The target was a TrfB transcriptional repressor protein domain-containing protein from Pseudomonadota.

Target sequence: MTAAEFEAVRPLLNISDDRIKAARLALVDGQTLAAVGYQFGWSRQAVGDAVNVVWKKLEDYHEAQRVTANAGALLPPGWEQVTLIAPSHLIAKFRSEIAQASPPPMQGKPRTRKTKEK

Starting antibody Fv, with heavy (HC) and light (LC) chains each numbered sequentially: VH: EVQLVESGGGLVQPGGSLRLSCAASGFRLVISEVNWVRQAPGKGLEWVGEIKTVGQNSTTHYAESVKGRFTISRDDSKNSLYLQMNSLKTEDTAVYYCARDNADGDGDDDDDDGKQPWGQGTTVTVSS VL: DIVMTQTPLSLSVTPGQPASISCKSSQSVVNEYGFINLNWVLQKPGQSPQRLIYEGSNRASGVPDRFSGSGSGTDFTLKISRVEAEDVGVYYCMQSETLRTFGQGTKLEIK

Structure prediction before any mutation:
Amino acid sequence: MTAAEFEAVRPLLNISDDRIKAARLALVDGQTLAAVGYQFGWSRQAVGDAVNVVWKKLEDYHEAQRVTANAGALLPPGWEQVTLIAPSHLIAKFRSEIAQASPPPMQGKPRTRKTKEK
Amino acid sequence: EVQLVESGGGLVQPGGSLRLSCAASGFRLVISEVNWVRQAPGKGLEWVGEIKTVGQNSTTHYAESVKGRFTISRDDSKNSLYLQMNSLKTEDTAVYYCARDNADGDGDDDDDDGKQPWGQGTTVTVSS
Amino acid sequence: DIVMTQTPLSLSVTPGQPASISCKSSQSVVNEYGFINLNWVLQKPGQSPQRLIYEGSNRASGVPDRFSGSGSGTDFTLKISRVEAEDVGVYYCMQSETLRTFGQGTKLEIK
Repeated sequence: MTAAEFEAVRPLLNISDDRIKAARLALVDGQTLAAVGYQFGWSRQAVGDAVNVVWKKLEDYHEAQRVTANAGALLPPGWEQVTLIAPSHLIAKFRSEIAQASPPPMQGKPRTRKTKEK
Repeated sequence: EVQLVESGGGLVQPGGSLRLSCAASGFRLVISEVNWVRQAPGKGLEWVGEIKTVGQNSTTHYAESVKGRFTISRDDSKNSLYLQMNSLKTEDTAVYYCARDNADGDGDDDDDDGKQPWGQGTTVTVSS
Repeated sequence: DIVMTQTPLSLSVTPGQPASISCKSSQSVVNEYGFINLNWVLQKPGQSPQRLIYEGSNRASGVPDRFSGSGSGTDFTLKISRVEAEDVGVYYCMQSETLRTFGQGTKLEIK
């Protein structure tokens, strides 16, 4: 488990700070469950329980990412959703240019009026 | 419930290759230390090798008798462990078990009754 | 490698009597954090091995309390306070301090 993955799931965890620290030592820093247990005065099983909570949350996080990626398939043709890290002035430019482009179609049935003239 | 099920055993000639599988359920192999252990006919248990958790970069270690010939791997998406056996010798004839170390990182340990950390084994026979 | 030596290698016990199996390691199996990396495993006739004792003295789930493990450092003992017919099998100690090594096994039989 990478440090970045751990930090991504940390805000989603509803366990004590000590359990979070113990899980990190095992999952990111590579310590054995026994070594971590000694440091905290816990059984190997208690450390394992903390590790499992964090790992399950990571699995949930990955599933949420997968579901979100599939939701992009509901966008109008020629449209995509992205998340960018860029200088603020470029972001402002992008927002301005997008606002001037055609707005995405409304979800559901678009209202269309057919007029026959000839 | 925790279970380990080995498969892939069979009859193979000396010098041949065979791949064993171990399917795990009820716990996550990726955060567990899991071992291959074998038992030759009429003999005691012999440790073959291990794969460490993802926290320890899934490093592997092997008994001297199989080092360089056997390779352990794990497929996290299938929650399965593998033992690739190359350059097989008659002394590799054994029942092969996968086994989990005690009390390591299971999410449902408290709910499991009568846990068996060993699979039922798969038989490898290396004979001319 | 840490060598594990079991005594006796064979044991015949009258039902209801106690039994004791010794396991000695060539090096300490207690890690630098104080945890005992010594396990006991039972293989009943025709069955896969099963966990009995971990960390020197902790009984695995479902193991009767007539089984007890003790010892430290290099000297460990498995005791059965009152042997029953279902206890027949081969008992192994196994260290997990440096890689893993099994003892030779102790065959327990009922007289």

All effects on binding described here came from predicted structures, and none was measured experimentally.

The first trial, HC G55W, replaced a CDR-H2 glycine that formed a backbone hydrogen bond with target G30. The variant was predicted to bind worse than the starting design. It could not be placed reliably, leaving the cause unclear.

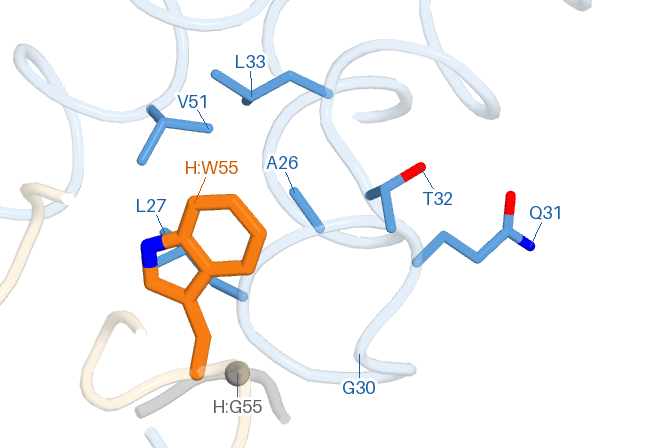
HC G55W near target A26, L27 and G30, with the old residue gray, the new orange and the target blue. The close-ups each come from a single predicted structure, whose polar contacts are dashed; the text counts only contacts that most of the models share.

The second trial combined HC R28S, HC A103W and LC N37Y. The arginine had bonded to target N52 and E59, while the other two contacted target R44. Together they were expected to reduce affinity. No dependable pose emerged, though lost polar bonds may have contributed.

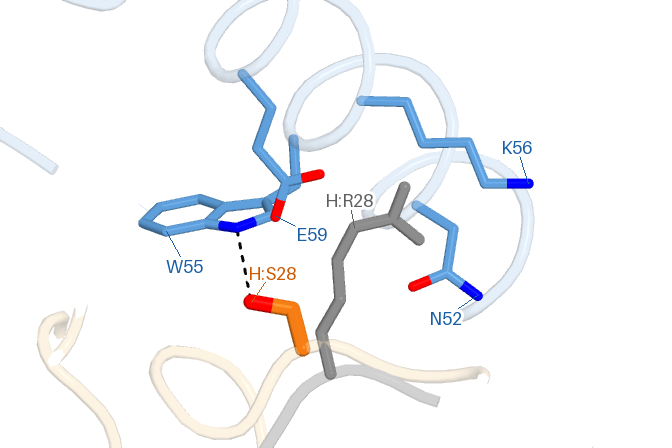
HC R28S near target N52, W55, K56 and E59.

Next came HC I31M, Q56H and D104S, at positions that respectively met target V51 and W55, lay against G30, and grazed L33. Predicted binding was worse, and the complex was too uncertain to implicate any one substitution.

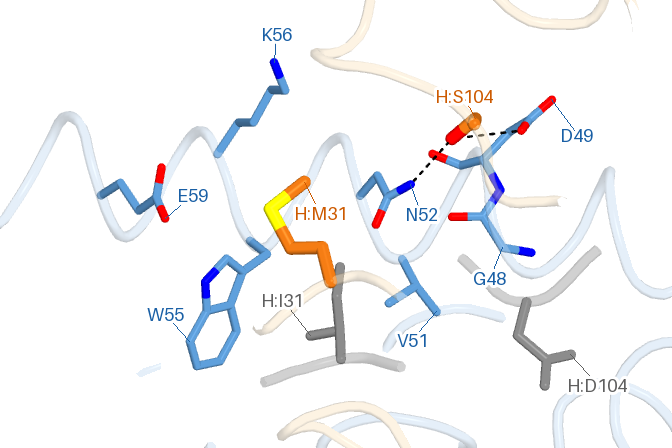
HC I31M and D104S near target D49, V51 and W55.

HC G105R altered a CDR-H3 glycine lying loosely against target L33, G48 and N52. This was expected to reduce affinity. The arginine's placement was unresolved, but the loop may have lacked room for it.

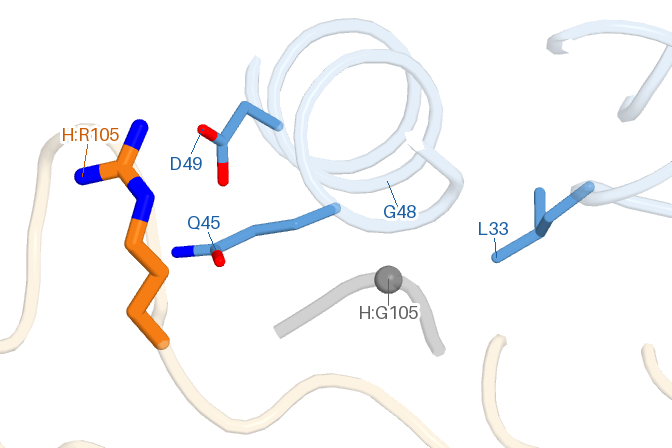
HC G105R, overlaid on the earlier pose, near target L33, Q45, G48 and D49.

The fifth trial introduced HC R28H, V30W and D104E, changing the salt-bridge partner of target E59, a valine against target W55 and an aspartate near target L33. The variant was predicted to bind worse, with no trustworthy structure to explain why.

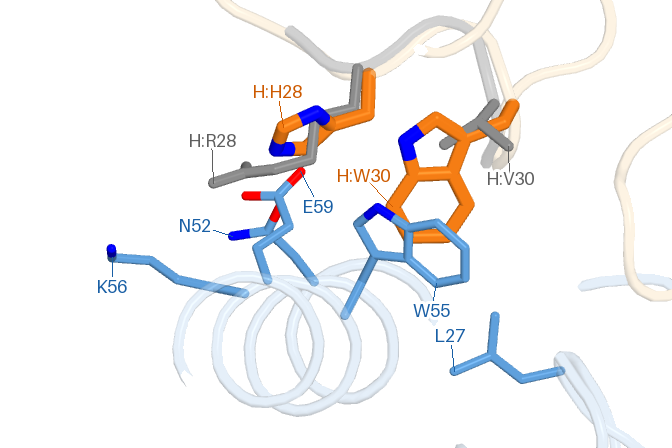
HC R28H and V30W, overlaid on the earlier pose, near target W55 and E59.

The sixth trial paired HC G55W, beside target G30, with LC N31D, where the asparagine had no steady contact. The pair was expected to enhance affinity greatly and became the running best. The tryptophan packed against target A26, L27, G30, L33 and V51 and hydrogen-bonded to the Q31 backbone, although HC R28 lost its bond to target N52. The aspartate just reached target A34 and R44. Since the tryptophan alone had fared worse, negative charge near R44 may have stabilized a pose in which the ring could cover this hydrophobic patch.

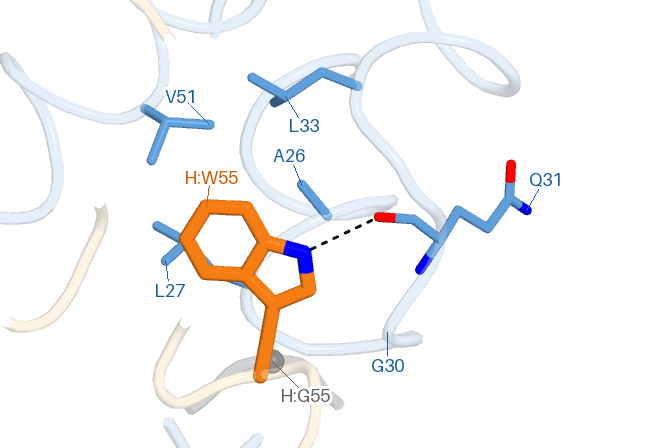
HC G55W among target A26, L27, Q31, L33 and V51.

HC W55Y then exchanged the ring on that patch for a smaller one. Predicted affinity was essentially unchanged, and tryptophan was retained. Tyrosine still met target A26, L27 and V51, suggesting that these contacts mattered more than the bond to Q31.

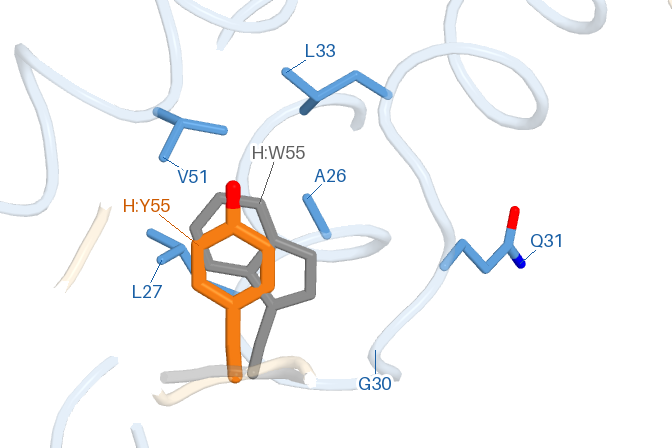
HC W55Y near target A26, L27 and V51.

LC D31G, N37R and E55D changed three neighbors of target R44, which had offered it a glancing contact, a hydrogen bond and a salt bridge, respectively. Expected affinity fell. LC D55 preserved the bridge, but removing one acid and placing another arginine beside R44 probably made its surroundings less favorable.

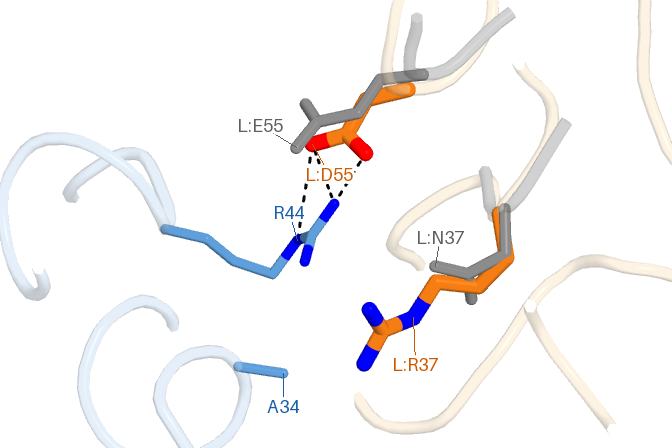
LC N37R and E55D near target A34 and R44.

The ninth trial comprised HC R28Y, V54F and A103G. The arginine and valine had both touched target W55, the former also pairing with E59, and the alanine had rested on target R44. This variant was predicted to bind better and became the running best. The tyrosine lay against target W55, K56 and E59, the phenylalanine against target M1, L27 and W55, and the glycine made only marginal contacts. Broader aromatic packing plausibly outweighed the lost salt bridge, although neither ring was tested alone.

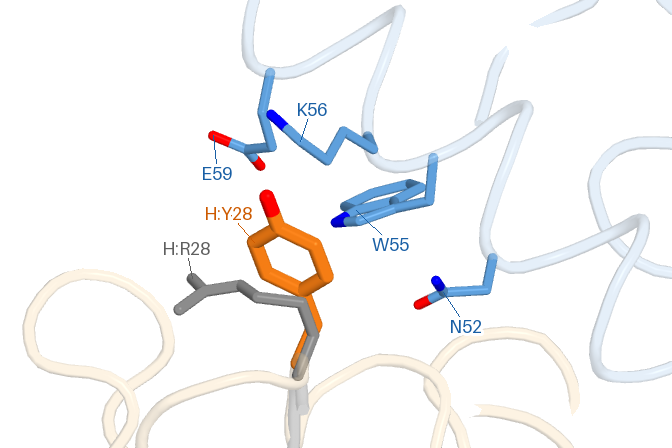
HC R28Y near target W55, K56 and E59.

HC W55L replaced the ring that covered target A26, L27, G30 and V51 and bonded to Q31. A large loss of affinity was predicted. Leucine merely brushed target A26, and HC F54 lost target M1. Given that tyrosine had been tolerated, the patch seemed to require the reach of an aromatic ring as well as hydrophobicity.

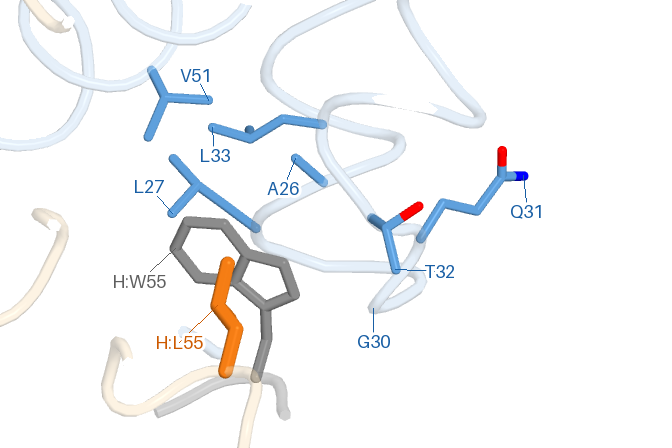
HC W55L near target A26, L27, G30 and V51.

HC I31T and D104S altered an isoleucine packed against target V51, N52 and W55 and an aspartate skimming target L33 and G48. The pair was expected to reduce affinity. Threonine kept only the W55 contact, and serine made little contact, so diminished nonpolar packing was a likely cause.

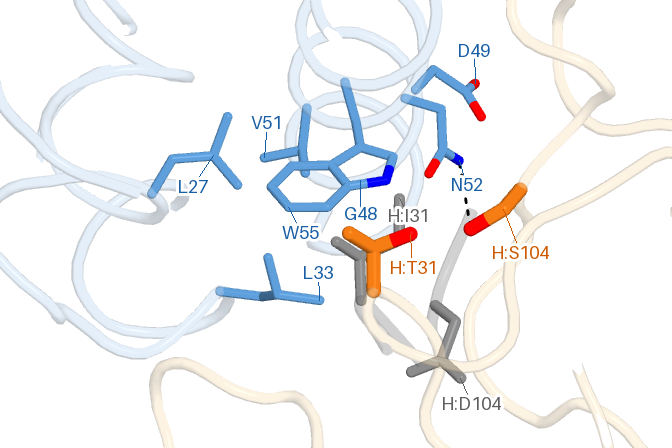
HC I31T and D104S near target D49, V51, N52 and W55.

The twelfth trial changed the same isoleucine through HC I31W and added LC D31E at the edge of target A34 and R44. The design was predicted to bind far worse. Its pose was uncertain, so crowding by the larger side chains remained conjecture.

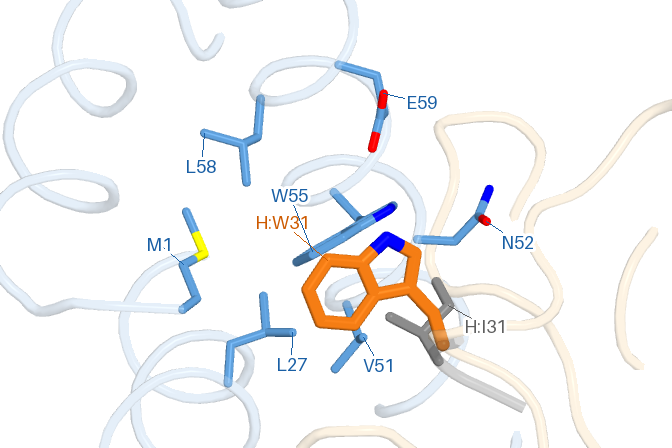
HC I31W, overlaid on the earlier pose, near target V51, N52 and W55.

HC G105L was then combined with LC F35W and E55Y. The glycine had bordered target Q45 and D49, the phenylalanine had covered target A34, G37, S43 and R44, and the glutamate had paired with R44. Predicted affinity dropped sharply. No reliable complex was obtained, but added bulk and removal of the salt bridge were both plausible causes.

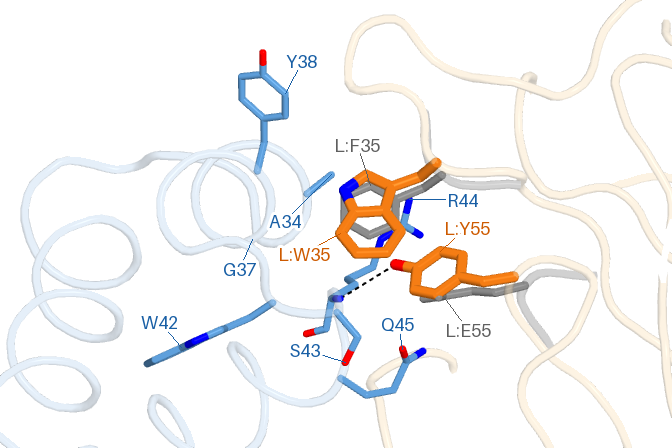
LC F35W and E55Y near target A34, G37, S43 and R44.

HC G103A restored alanine where glycine only grazed target L33, R44 and Q45. It was expected to enhance affinity and was carried into the running best. The alanine packed against target R44, while HC D113 gained a backbone hydrogen bond to target Q45 and LC Y54 lost its bond there. The methyl group probably filled a small gap or steadied the loop, implying that the ninth trial had improved despite its glycine.

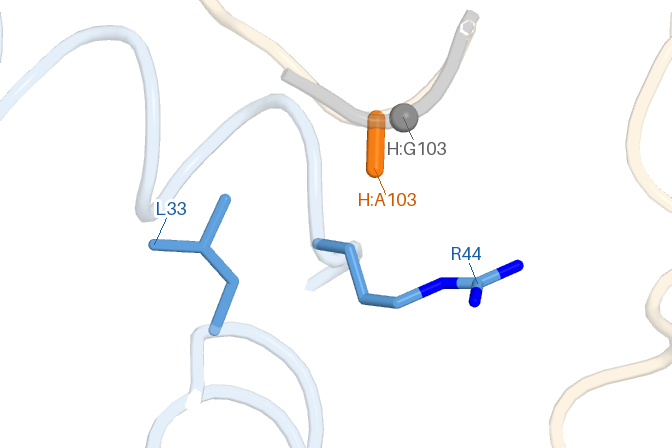
HC G103A near target L33 and R44.

HC G105A and LC D31A replaced a glycine whose backbone now bonded to target N52 and the aspartate near target A34 and R44. Much worse binding was predicted. The N52 bond disappeared, as did backbone bonds from HC D106 and D113 to target D49 and Q45, and LC A31 made no steady contact. Either a disturbed CDR-H3 or the missing charge could have been responsible.

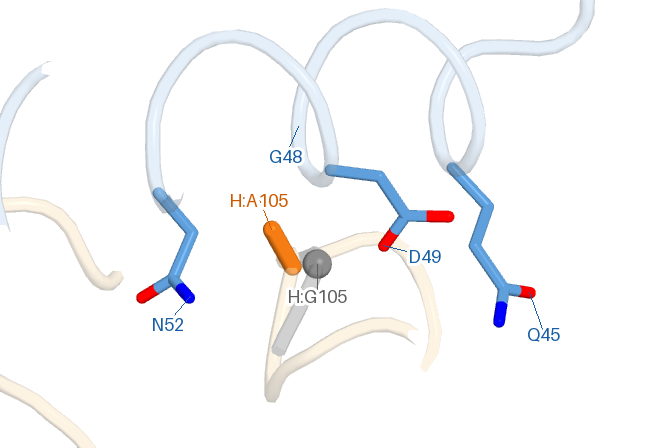
HC G105A near target Q45, D49 and N52.

HC I31V and D113E shortened the residue against target V51, N52 and W55 and lengthened the one bonded to target Q45. These were expected to reduce affinity substantially. Valine kept the same partners, whereas glutamate disengaged, and HC A103 and D106 lost their holds on target R44 and D49. This pointed to the CDR-H3 substitution, although it was not isolated.

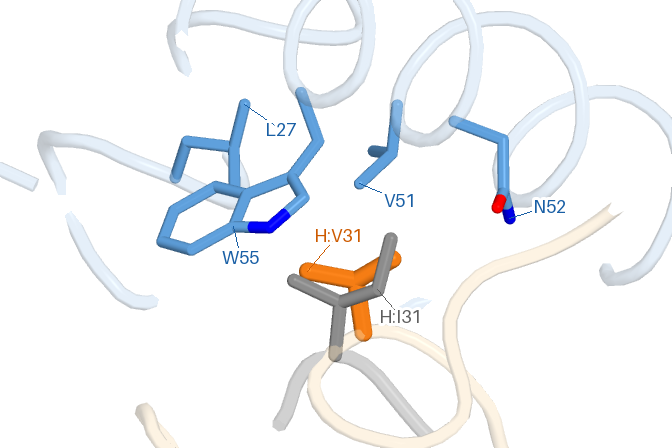
HC I31V near target V51, N52 and W55.

HC G107L and LC Y33V changed a glycine lightly touching target D49, N52 and V53 and a tyrosine lying across target A34, A35 and Y38. The variant was predicted to bind far worse. Without a credible pose, loop crowding could not be distinguished from lost aromatic packing.

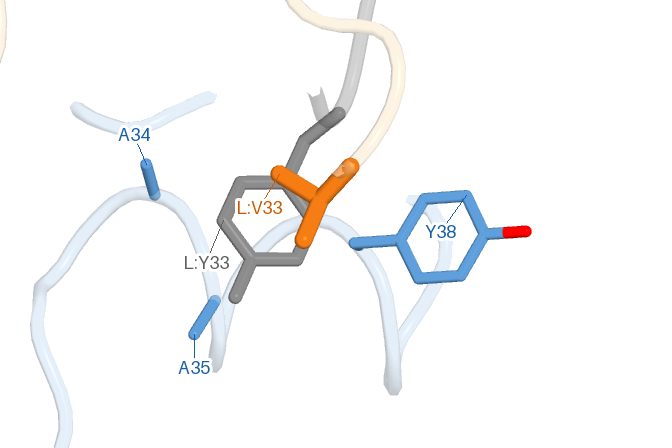
LC Y33V near target A34, A35 and Y38.

The best design overall was that of the fourteenth trial. It carried HC R28Y, V54F and G55W with LC N31D, and was predicted to bind far better than the start.

Its sequences: VH: EVQLVESGGGLVQPGGSLRLSCAASGFYLVISEVNWVRQAPGKGLEWVGEIKTFWQNSTTHYAESVKGRFTISRDDSKNSLYLQMNSLKTEDTAVYYCARDNADGDGDDDDDDGKQPWGQGTTVTVSS VL: DIVMTQTPLSLSVTPGQPASISCKSSQSVVDEYGFINLNWVLQKPGQSPQRLIYEGSNRASGVPDRFSGSGSGTDFTLKISRVEAEDVGVYYCMQSETLRTFGQGTKLEIK

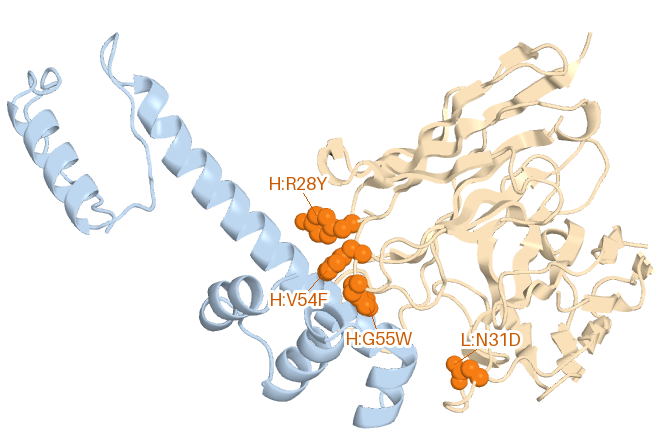
The final complex, with the target pale blue, the binder pale orange and side chains differing from the start as orange spheres.

Taken together, the predictions favored aromatic residues at HC 28 and 54, with HC V30 and I31, around target W55, and tryptophan or tyrosine at HC 55 over target A26, L27 and V51. That tryptophan was favorable only alongside LC D31. Target R44 was best served by acidic and polar partners (LC D31, N37 and E55) with packing from HC A103 and LC F35, while LC Y33 covered the nearby helix. In CDR-H3, the preferred design kept HC G105, G107 and D113, with backbone bonds to target Q45, D49 and N52. The changes to avoid, mostly judged from combined substitutions, were leucine at HC 55, replacement of HC I31, side chains on those loop glycines, and added positive charge or bulk beside target R44.